The target is a DNA-binding protein from Actinomycetes, or possibly one domain of it.

Target sequence: MTEDRAAVPPSDLTPRIGKVATRELAHHGYTRYEDLTRATAKELLAIHGVGPTSIRILGEELAERGSGFREG

Starting minibinder sequence: MEELLKEFEEFLKIQKKIFNLIKGLFSKKAIKKFKKQIREIKKLMKALKESDGENEEEIIRELEKAMTKLSQFLRTLIIIAKAKKEESD

Folding the sequences together gives this model.
């Protein structure tokens, strides 16, 4: 809900994606790597500040954890 | 039951073929993660084969979760490979 966005929790995501991508992902409810397993790469690319480089970096982090984006 | 196990075995065969095509692009860590997930699925398949019926739904649910996780893992490796190619071009 929008109330949670006003008090955006700290993100566990790698700082390598930059401050903009980190903030925008958090606003959409993506602050932990398990959150990313519920979204497709296409859905994440639609978020402002999240581009192909961010998706590669997040994909690498997910793969290191033995997981991945949702299929689709 | 035997048909379901055959489907799970076919799934693993396909995932192994896909991974073998791309494994040269990834680290020993990724290879270890893939092998660990294969072992988990095989363990669950063995448990299903030896089940006497009462636990079958739970085991099938865990198998489907593990198969989804493996498929997501492999798909993400493909996404990484594609992204690296675009960065090189």
């Amino acid at each position: 809900m929008t109330e949670d966005r006003a008090a955006v929790p700290p993100s566990d995501l790698t700082p390598r994606i930059g401050k903009v991508a980190t903030r925008e992902l958090a606003h959409h409810g993506y602050t932990r790597y398990e959150d990313l397993t519920r979204a497709t790469a296409k859905e994440l690319l639609a978020i402002h500040g999240v581009g192909p480089t961010s998706i590669r970096i997040l994909g690498e982090e997910l793969a290191e954890r033995g997981s991945g984006f949702r299929e689709g | 039951m035997e048909e379901l196990l055959k489907e799970f075995e076919e799934f693993l065969k396909i995932q192994k073929k896909i991974f073998n095509l791309i494994k040269g692009l990834f680290s020993k860590k990724a290879i270890k993660k893939f092998k660990k997930q294969i072992r988990e699925i095989k363990k669950l398949m063995k448990a299903l084969k030896e089940s006497d019926g009462e636990n079958e739904e739970e085991i099938i649910r865990e198998l489907e979760k593990a198969m989804t996780k493996l498929s997501q893992f492999l798909r993400t490796l493909i996404i990484i490979a594609k992204a690296k190619k675009e960065e090189s071009d």

All structures and binding outcomes here are computed predictions, not laboratory measurements.

Q: Would the Q72L+F73T variant hurt the binder's grip on the target?

A: Yes, predicted binding is far weaker, and the starting design stays. In its third helix, Q72 rests against the target's G68 and R70, and F73 covers the target's A63, G66 and S67. With leucine and threonine there, the binder cannot be placed reliably. Either change could be responsible.

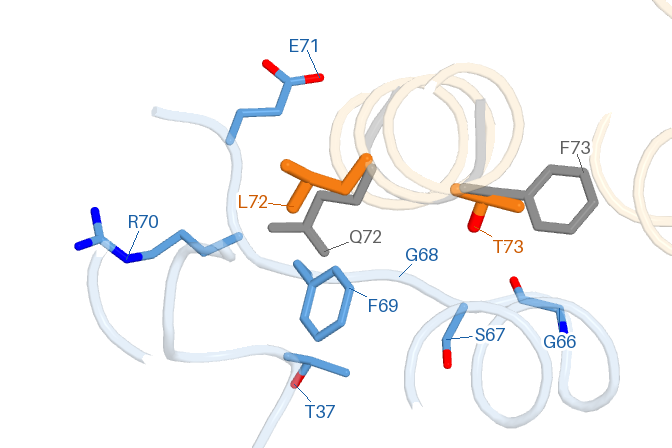
Q72L+F73T laid onto the earlier pose near target G66, S67, G68 and R70, with old side chains gray, new ones orange and target residues blue. Here and below, any dashes link polar atoms that lie close in one sampled model; a bond that most other predictions lack is treated as absent in the text.

Q: Does R75N make this a weaker binder?

A: Not weaker; it is predicted to be stronger, and becomes the best design so far. Both arginine and asparagine at this third-helix position lie against the target's E71. Giving up a positive charge beside a glutamate might seem costly, and the contacts don't explain the gain.

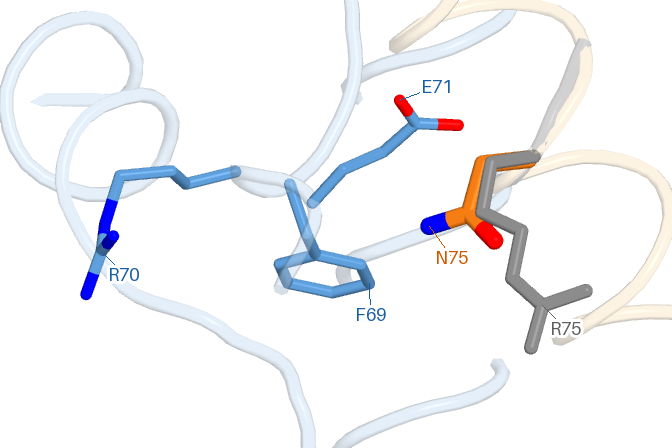
R75N beside target F69, R70 and E71.

Q: Which direction does binding move with L4K?

A: Nowhere much; the prediction stays about flat, and the change is dropped. Neither side chain at this first-helix position keeps in contact with the target.

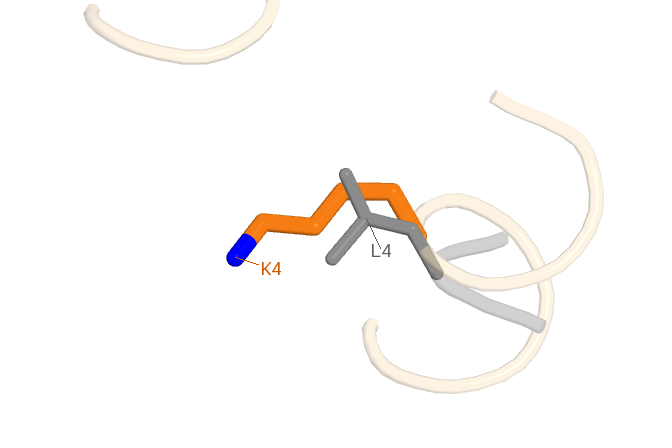
L4K, with no target residue close enough to draw.

Q: Is the Q72N variant going to bind worse?

A: No, it is expected to bind better, and the change is kept. Like glutamine, the binder's N72 sits against the target's G68, F69 and R70, but it adds a hydrogen bond to the backbone of target E71. One carbon shorter, asparagine probably holds its amide at a better distance from this loop.

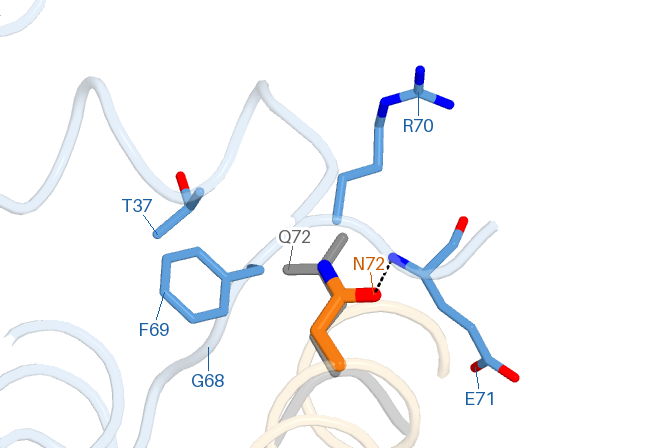
Q72N beside target G68, F69, R70 and E71.

Q: Does M1S+K33A+Q37N+D52R do anything to binding?

A: Yes, it strengthens predicted binding, and all four changes carry forward. In the binder's second helix, K33 lies against the target's E64 and hydrogen-bonds to its backbone, whereas alanine only grazes target A63, E64 and G66. The binder's K29 now meets E64 instead, and its N37 preserves glutamine's hydrogen bond to the target's G66 backbone. Binder loop positions 1 and 52 stay off the interface. No single change can take the credit.

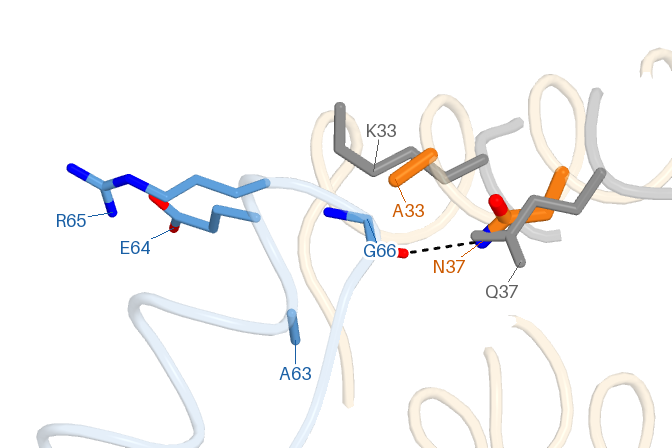
K33A+Q37N near target A63, E64 and G66.

Q: Relative to the best design so far, is F73S a tighter or a looser binder?

A: Far looser in the model, so phenylalanine stays. Its ring spans the target's A63, G66 and S67, while serine reaches only A63, hydrogen-bonding to its backbone. The pose shifts: the binder's F26 and S27 meet target E60, but its N37 loses the bond to target G66 and its N72 leaves target G68 and F69. The broad ring seems to anchor the surrounding contacts.

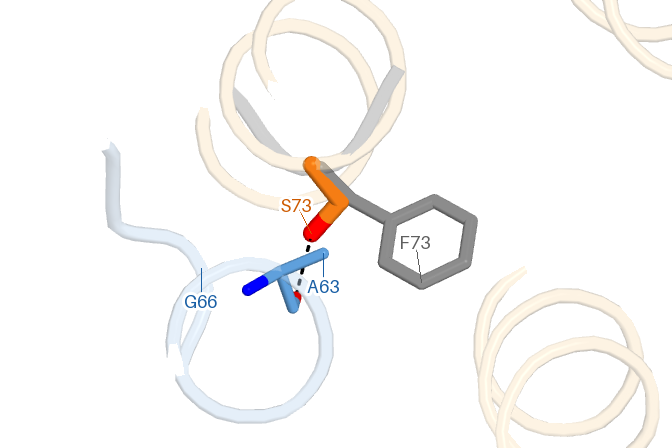
F73S near target A63 and G66, with the old binder laid onto the new pose.

Q: Would I14E hurt the binder's grip?

A: No, computed binding holds about steady, and the change is not kept. This first-helix position makes no lasting contact with the target as either isoleucine or glutamate.

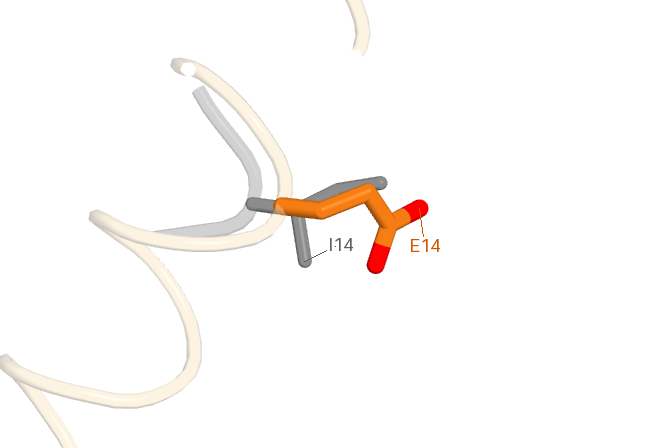
I14E, with no target residue near enough to show.

Q: Does L4K make the current design a weaker binder?

A: Not weaker, just about equivalent in the prediction, and it is set aside again. The binder's position 4 remains clear of the interface with either side chain.

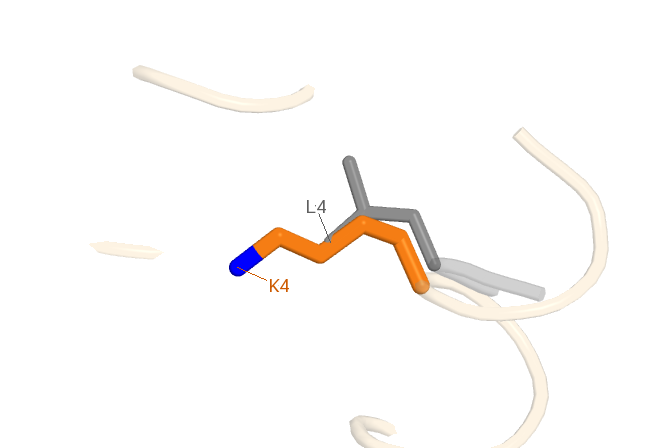
L4K, with no target residue in range.

Q: Which direction does binding move with L70H+I79L?

A: Upward, by prediction, making this variant the best design so far. Both changes are in the third helix. Position 70 has no regular target contact before or after. Isoleucine at 79 brushes the target's A41, I55 and F69, and leucine brushes only A41 and F69.

The gains appear elsewhere: the binder's S27 hydrogen-bonds to target E64, its A30 meets target A63, and its K69 meets target G66. The pair may subtly reseat the helices, though their separate effects are unknown.

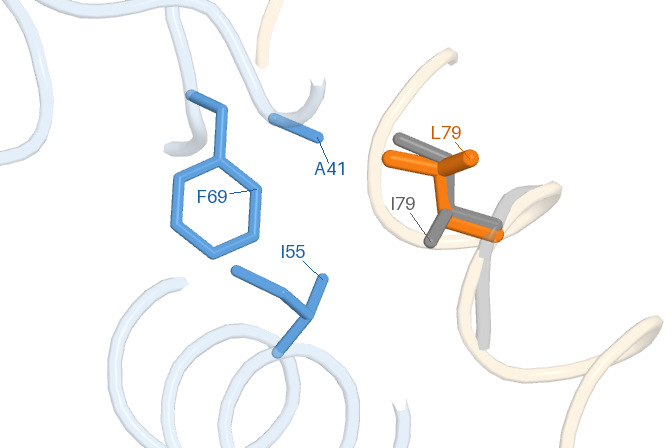
I79L near target A41, I55 and F69.

Q: Is E2S+L21K+K69R+F73S going to bind worse?

A: Yes, far worse in the model, and it is discarded. The binder's K69 lies along the target's G66 and S67, which arginine only skims. Serine at 73 touches target S67 and bonds to its backbone, but leaves A63 and G66. First-helix positions 2 and 21 are off the interface.

New contacts, including a hydrogen bond from binder N75 to target E71, do not rescue the variant. F73S is the likely culprit, given its effect alone.

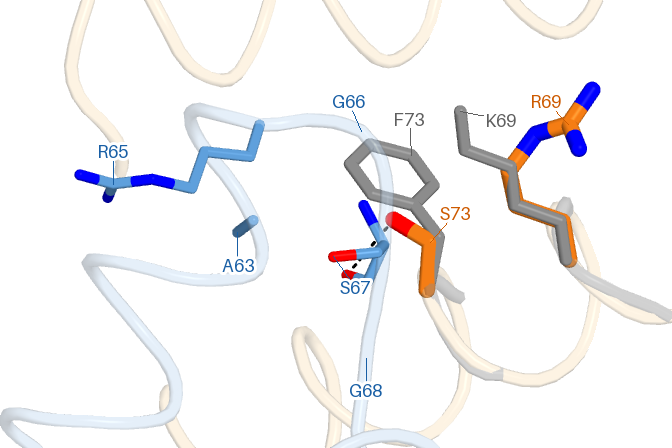
K69R+F73S near target A63, G66 and S67.

Q: Does K29L+A30Q+N37R+F73L do anything to binding?

A: Yes, it weakens predicted binding, so none of it is kept. In the second helix, L29 still meets target E64, Q30 adds target E64 to alanine's contact with A63, and R37 retains the bond to the target's G66 backbone.

Leucine at 73, however, touches only target A63. The binder's K69 also leaves target G66 and S67, and its S27 loses the bond to target E64. Leucine may be a poor substitute for a flat ring, but this variant doesn't isolate it.

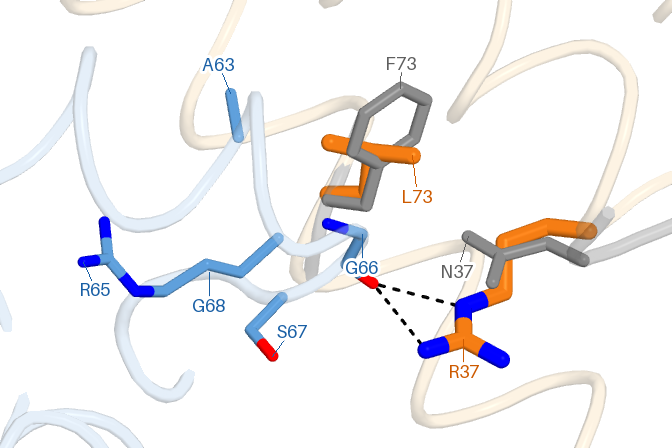
N37R+F73L near target A63, G66 and S67.

Q: Relative to the best design so far, is F73S alone tighter or looser?

A: Again far looser by prediction, and again dropped. Serine trades the ring's coverage of target A63, G66 and S67 for contact with S67 and a bond to its backbone. The binder's L77 reaches target A63 and its K84 forms a salt bridge with target E60, but these apparently cannot replace the ring.

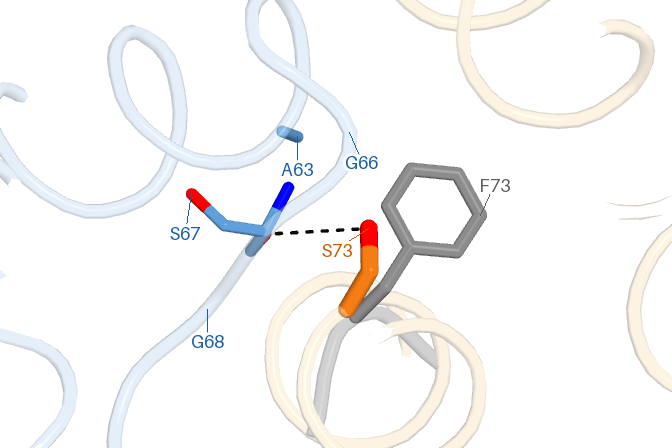
F73S beside target A63, G66 and S67.

Q: Would K35H hurt the binder's grip?

A: Yes, it is expected to weaken binding, so lysine stays. Neither residue at this second-helix position engages the target. The binder's K84 gains a salt bridge with target E60 while its K69 slips off target G66, which doesn't clearly explain the decline.

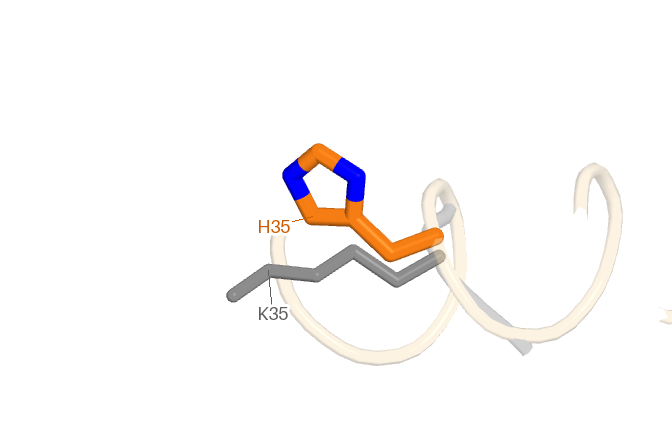
K35H, with no target residue close enough to draw.

Q: Does L63G make this a weaker binder?

A: Yes, weaker in the prediction, and it is not adopted. The binder's position 63 is off the interface either way, yet its K69, farther along the third helix, loses target G66 and S67. Glycine favors flexibility and may loosen the helix that carries most of the interface.

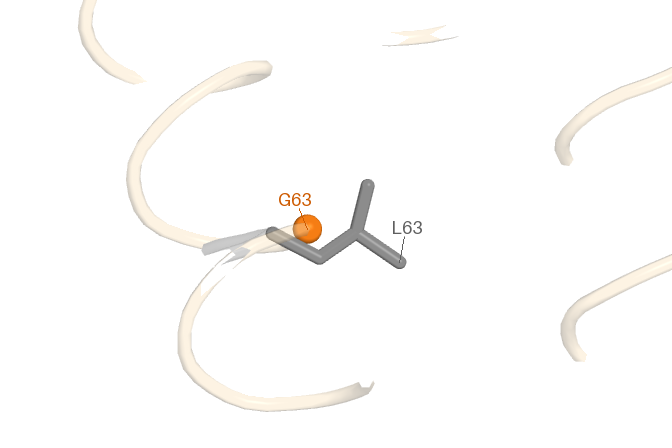
L63G, with no target residue near enough to show.

Q: Which direction does binding move with I22A+F73S?

A: Sharply downward in the model, so both changes are dropped. First-helix position 22 stays away from the target. The binder's S73 again holds only target S67, while its L77 meets target A63 and its K84 pairs with target E60. This mirrors F73S alone, pointing to the missing ring.

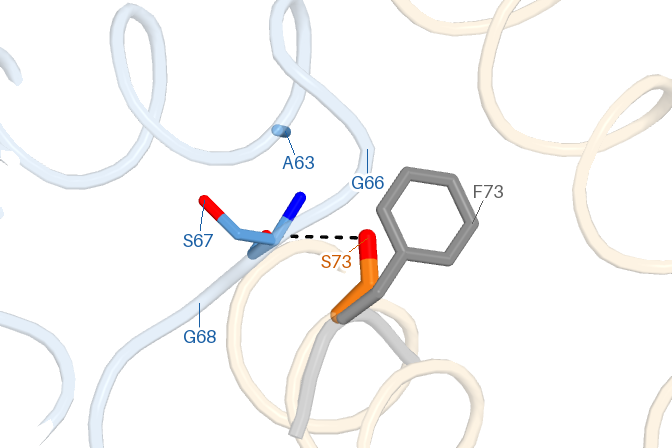
F73S near target A63, G66 and S67.

Q: Is K36G+F73S going to bind worse?

A: Yes, it is predicted to bind far worse, and is left behind. Second-helix position 36 doesn't engage the target before or after, and S73 once more bonds to the target's S67 backbone. The binder's A30, N75 and L77 gain contacts with target E64, E71 and A63, respectively, but losing phenylalanine probably outweighs them.

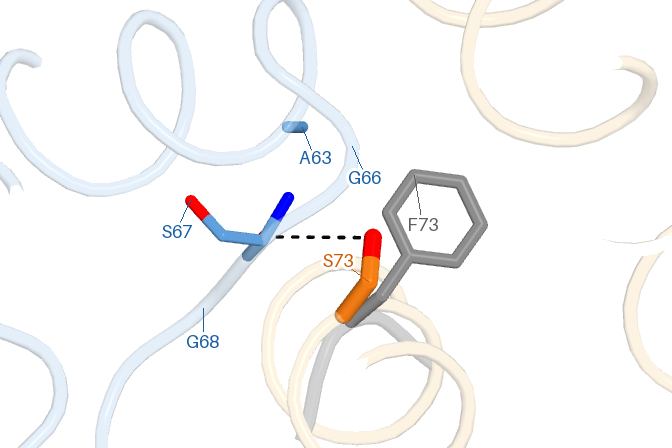
F73S next to target A63, G66, S67 and G68.

Q: Does A33K+N37T+N72F+A83E do anything to binding?

A: Yes, it greatly weakens computed binding, and the best design so far stands. No trustworthy pose emerges. Before the changes, the binder's A33 skims target A63 through G66, its N37 and N72 bond to the backbone of target G66 and E71, and its A83 rests against target R56. Phenylalanine's side chain cannot hydrogen-bond as asparagine's does, and glutamate may crowd alanine's spot, but the causes can't be separated.

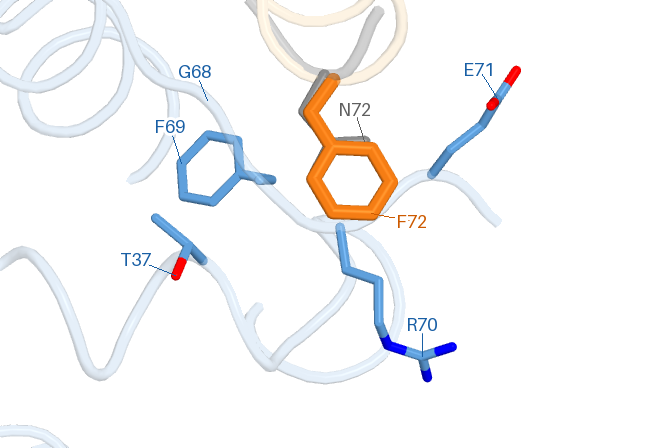
N72F near target G68, F69, R70 and E71.

Q: Relative to the best design so far, is F73P tighter or looser?

A: Far looser by prediction, with no dependable placement on the target, so it is dropped. Proline removes the aromatic ring covering target A63, G66 and S67. Lacking a backbone NH, it probably also distorts the binder's third helix.

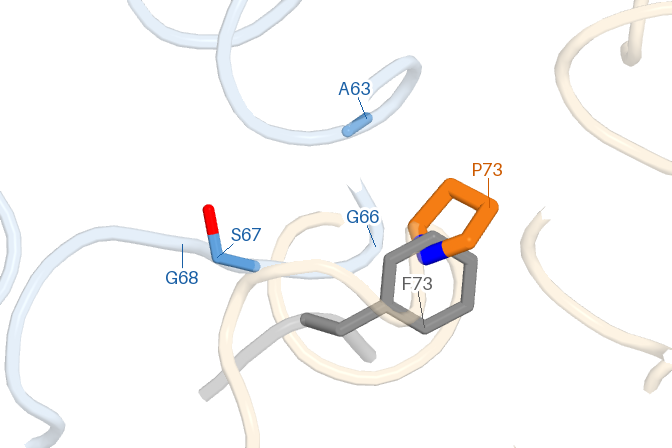
F73P laid onto the earlier pose near target A63, G66 and S67.

Q: Would S88A hurt the binder's grip?

A: No, modelled binding holds about steady, and serine stays. At the end of the third helix, neither side chain maintains contact with the target.

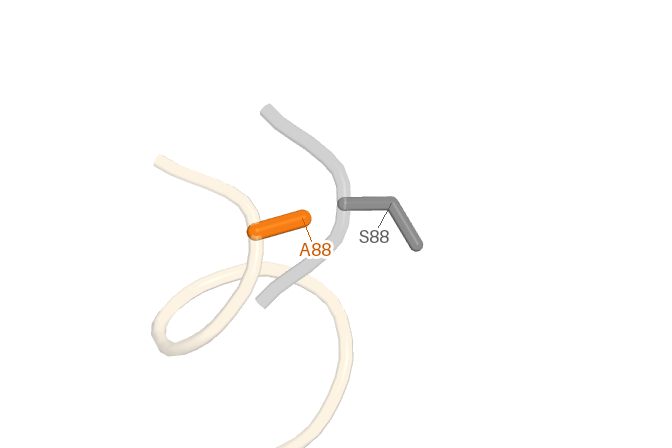
S88A, with no target residue in range.

The best design overall carries M1S+K33A+Q37N+D52R+L70H+Q72N+R75N+I79L. It is predicted to bind far better than the start, with a confidently modelled interface.

Final sequence: SEELLKEFEEFLKIQKKIFNLIKGLFSKKAIKAFKKNIREIKKLMKALKESRGENEEEIIRELEKAMTKHSNFLNTLILIAKAKKEESD

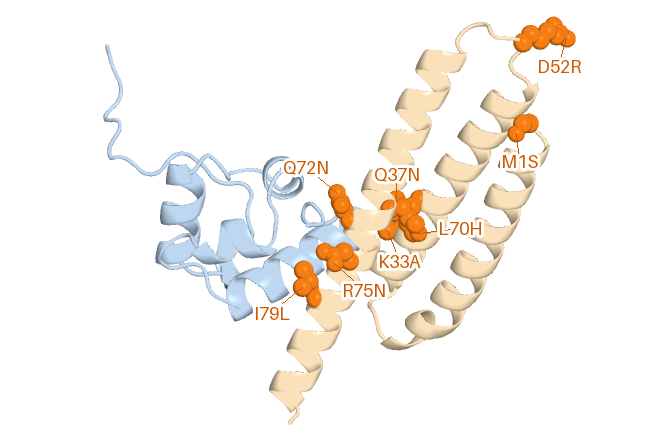
The final complex, with the target pale blue, the binder pale orange and side chains that differ from the start as orange spheres.

The predictions favor a binder that lays its third helix along the target's R56 to E71. Above all, they favor phenylalanine at binder position 73, where a flat ring can cover the small target residues A63, G66 and S67. Nearby, they prefer asparagine to glutamine at binder position 72, where it bonds to the target's backbone, and asparagine to arginine at 75.

The rest of that helix contributes contacts that were never varied alone. Binder K69 lies along target G66 and S67, S71 hydrogen-bonds to target E71, and T76 bonds to the target's F69 backbone. Hydrophobic I80 rests on target G59 and E60, while small A83 and acidic E87 meet target R56, the latter through a salt bridge. From the side, binder S27 and K29 hold target E64, A30 touches target A63, and N37 bonds to the target's G66 backbone.

The predictions argue against replacing the binder's F73, especially with serine or proline, even when new hydrogen bonds appear. They also disfavor glycine at binder position 63 and histidine at 35, though neither is at the interface.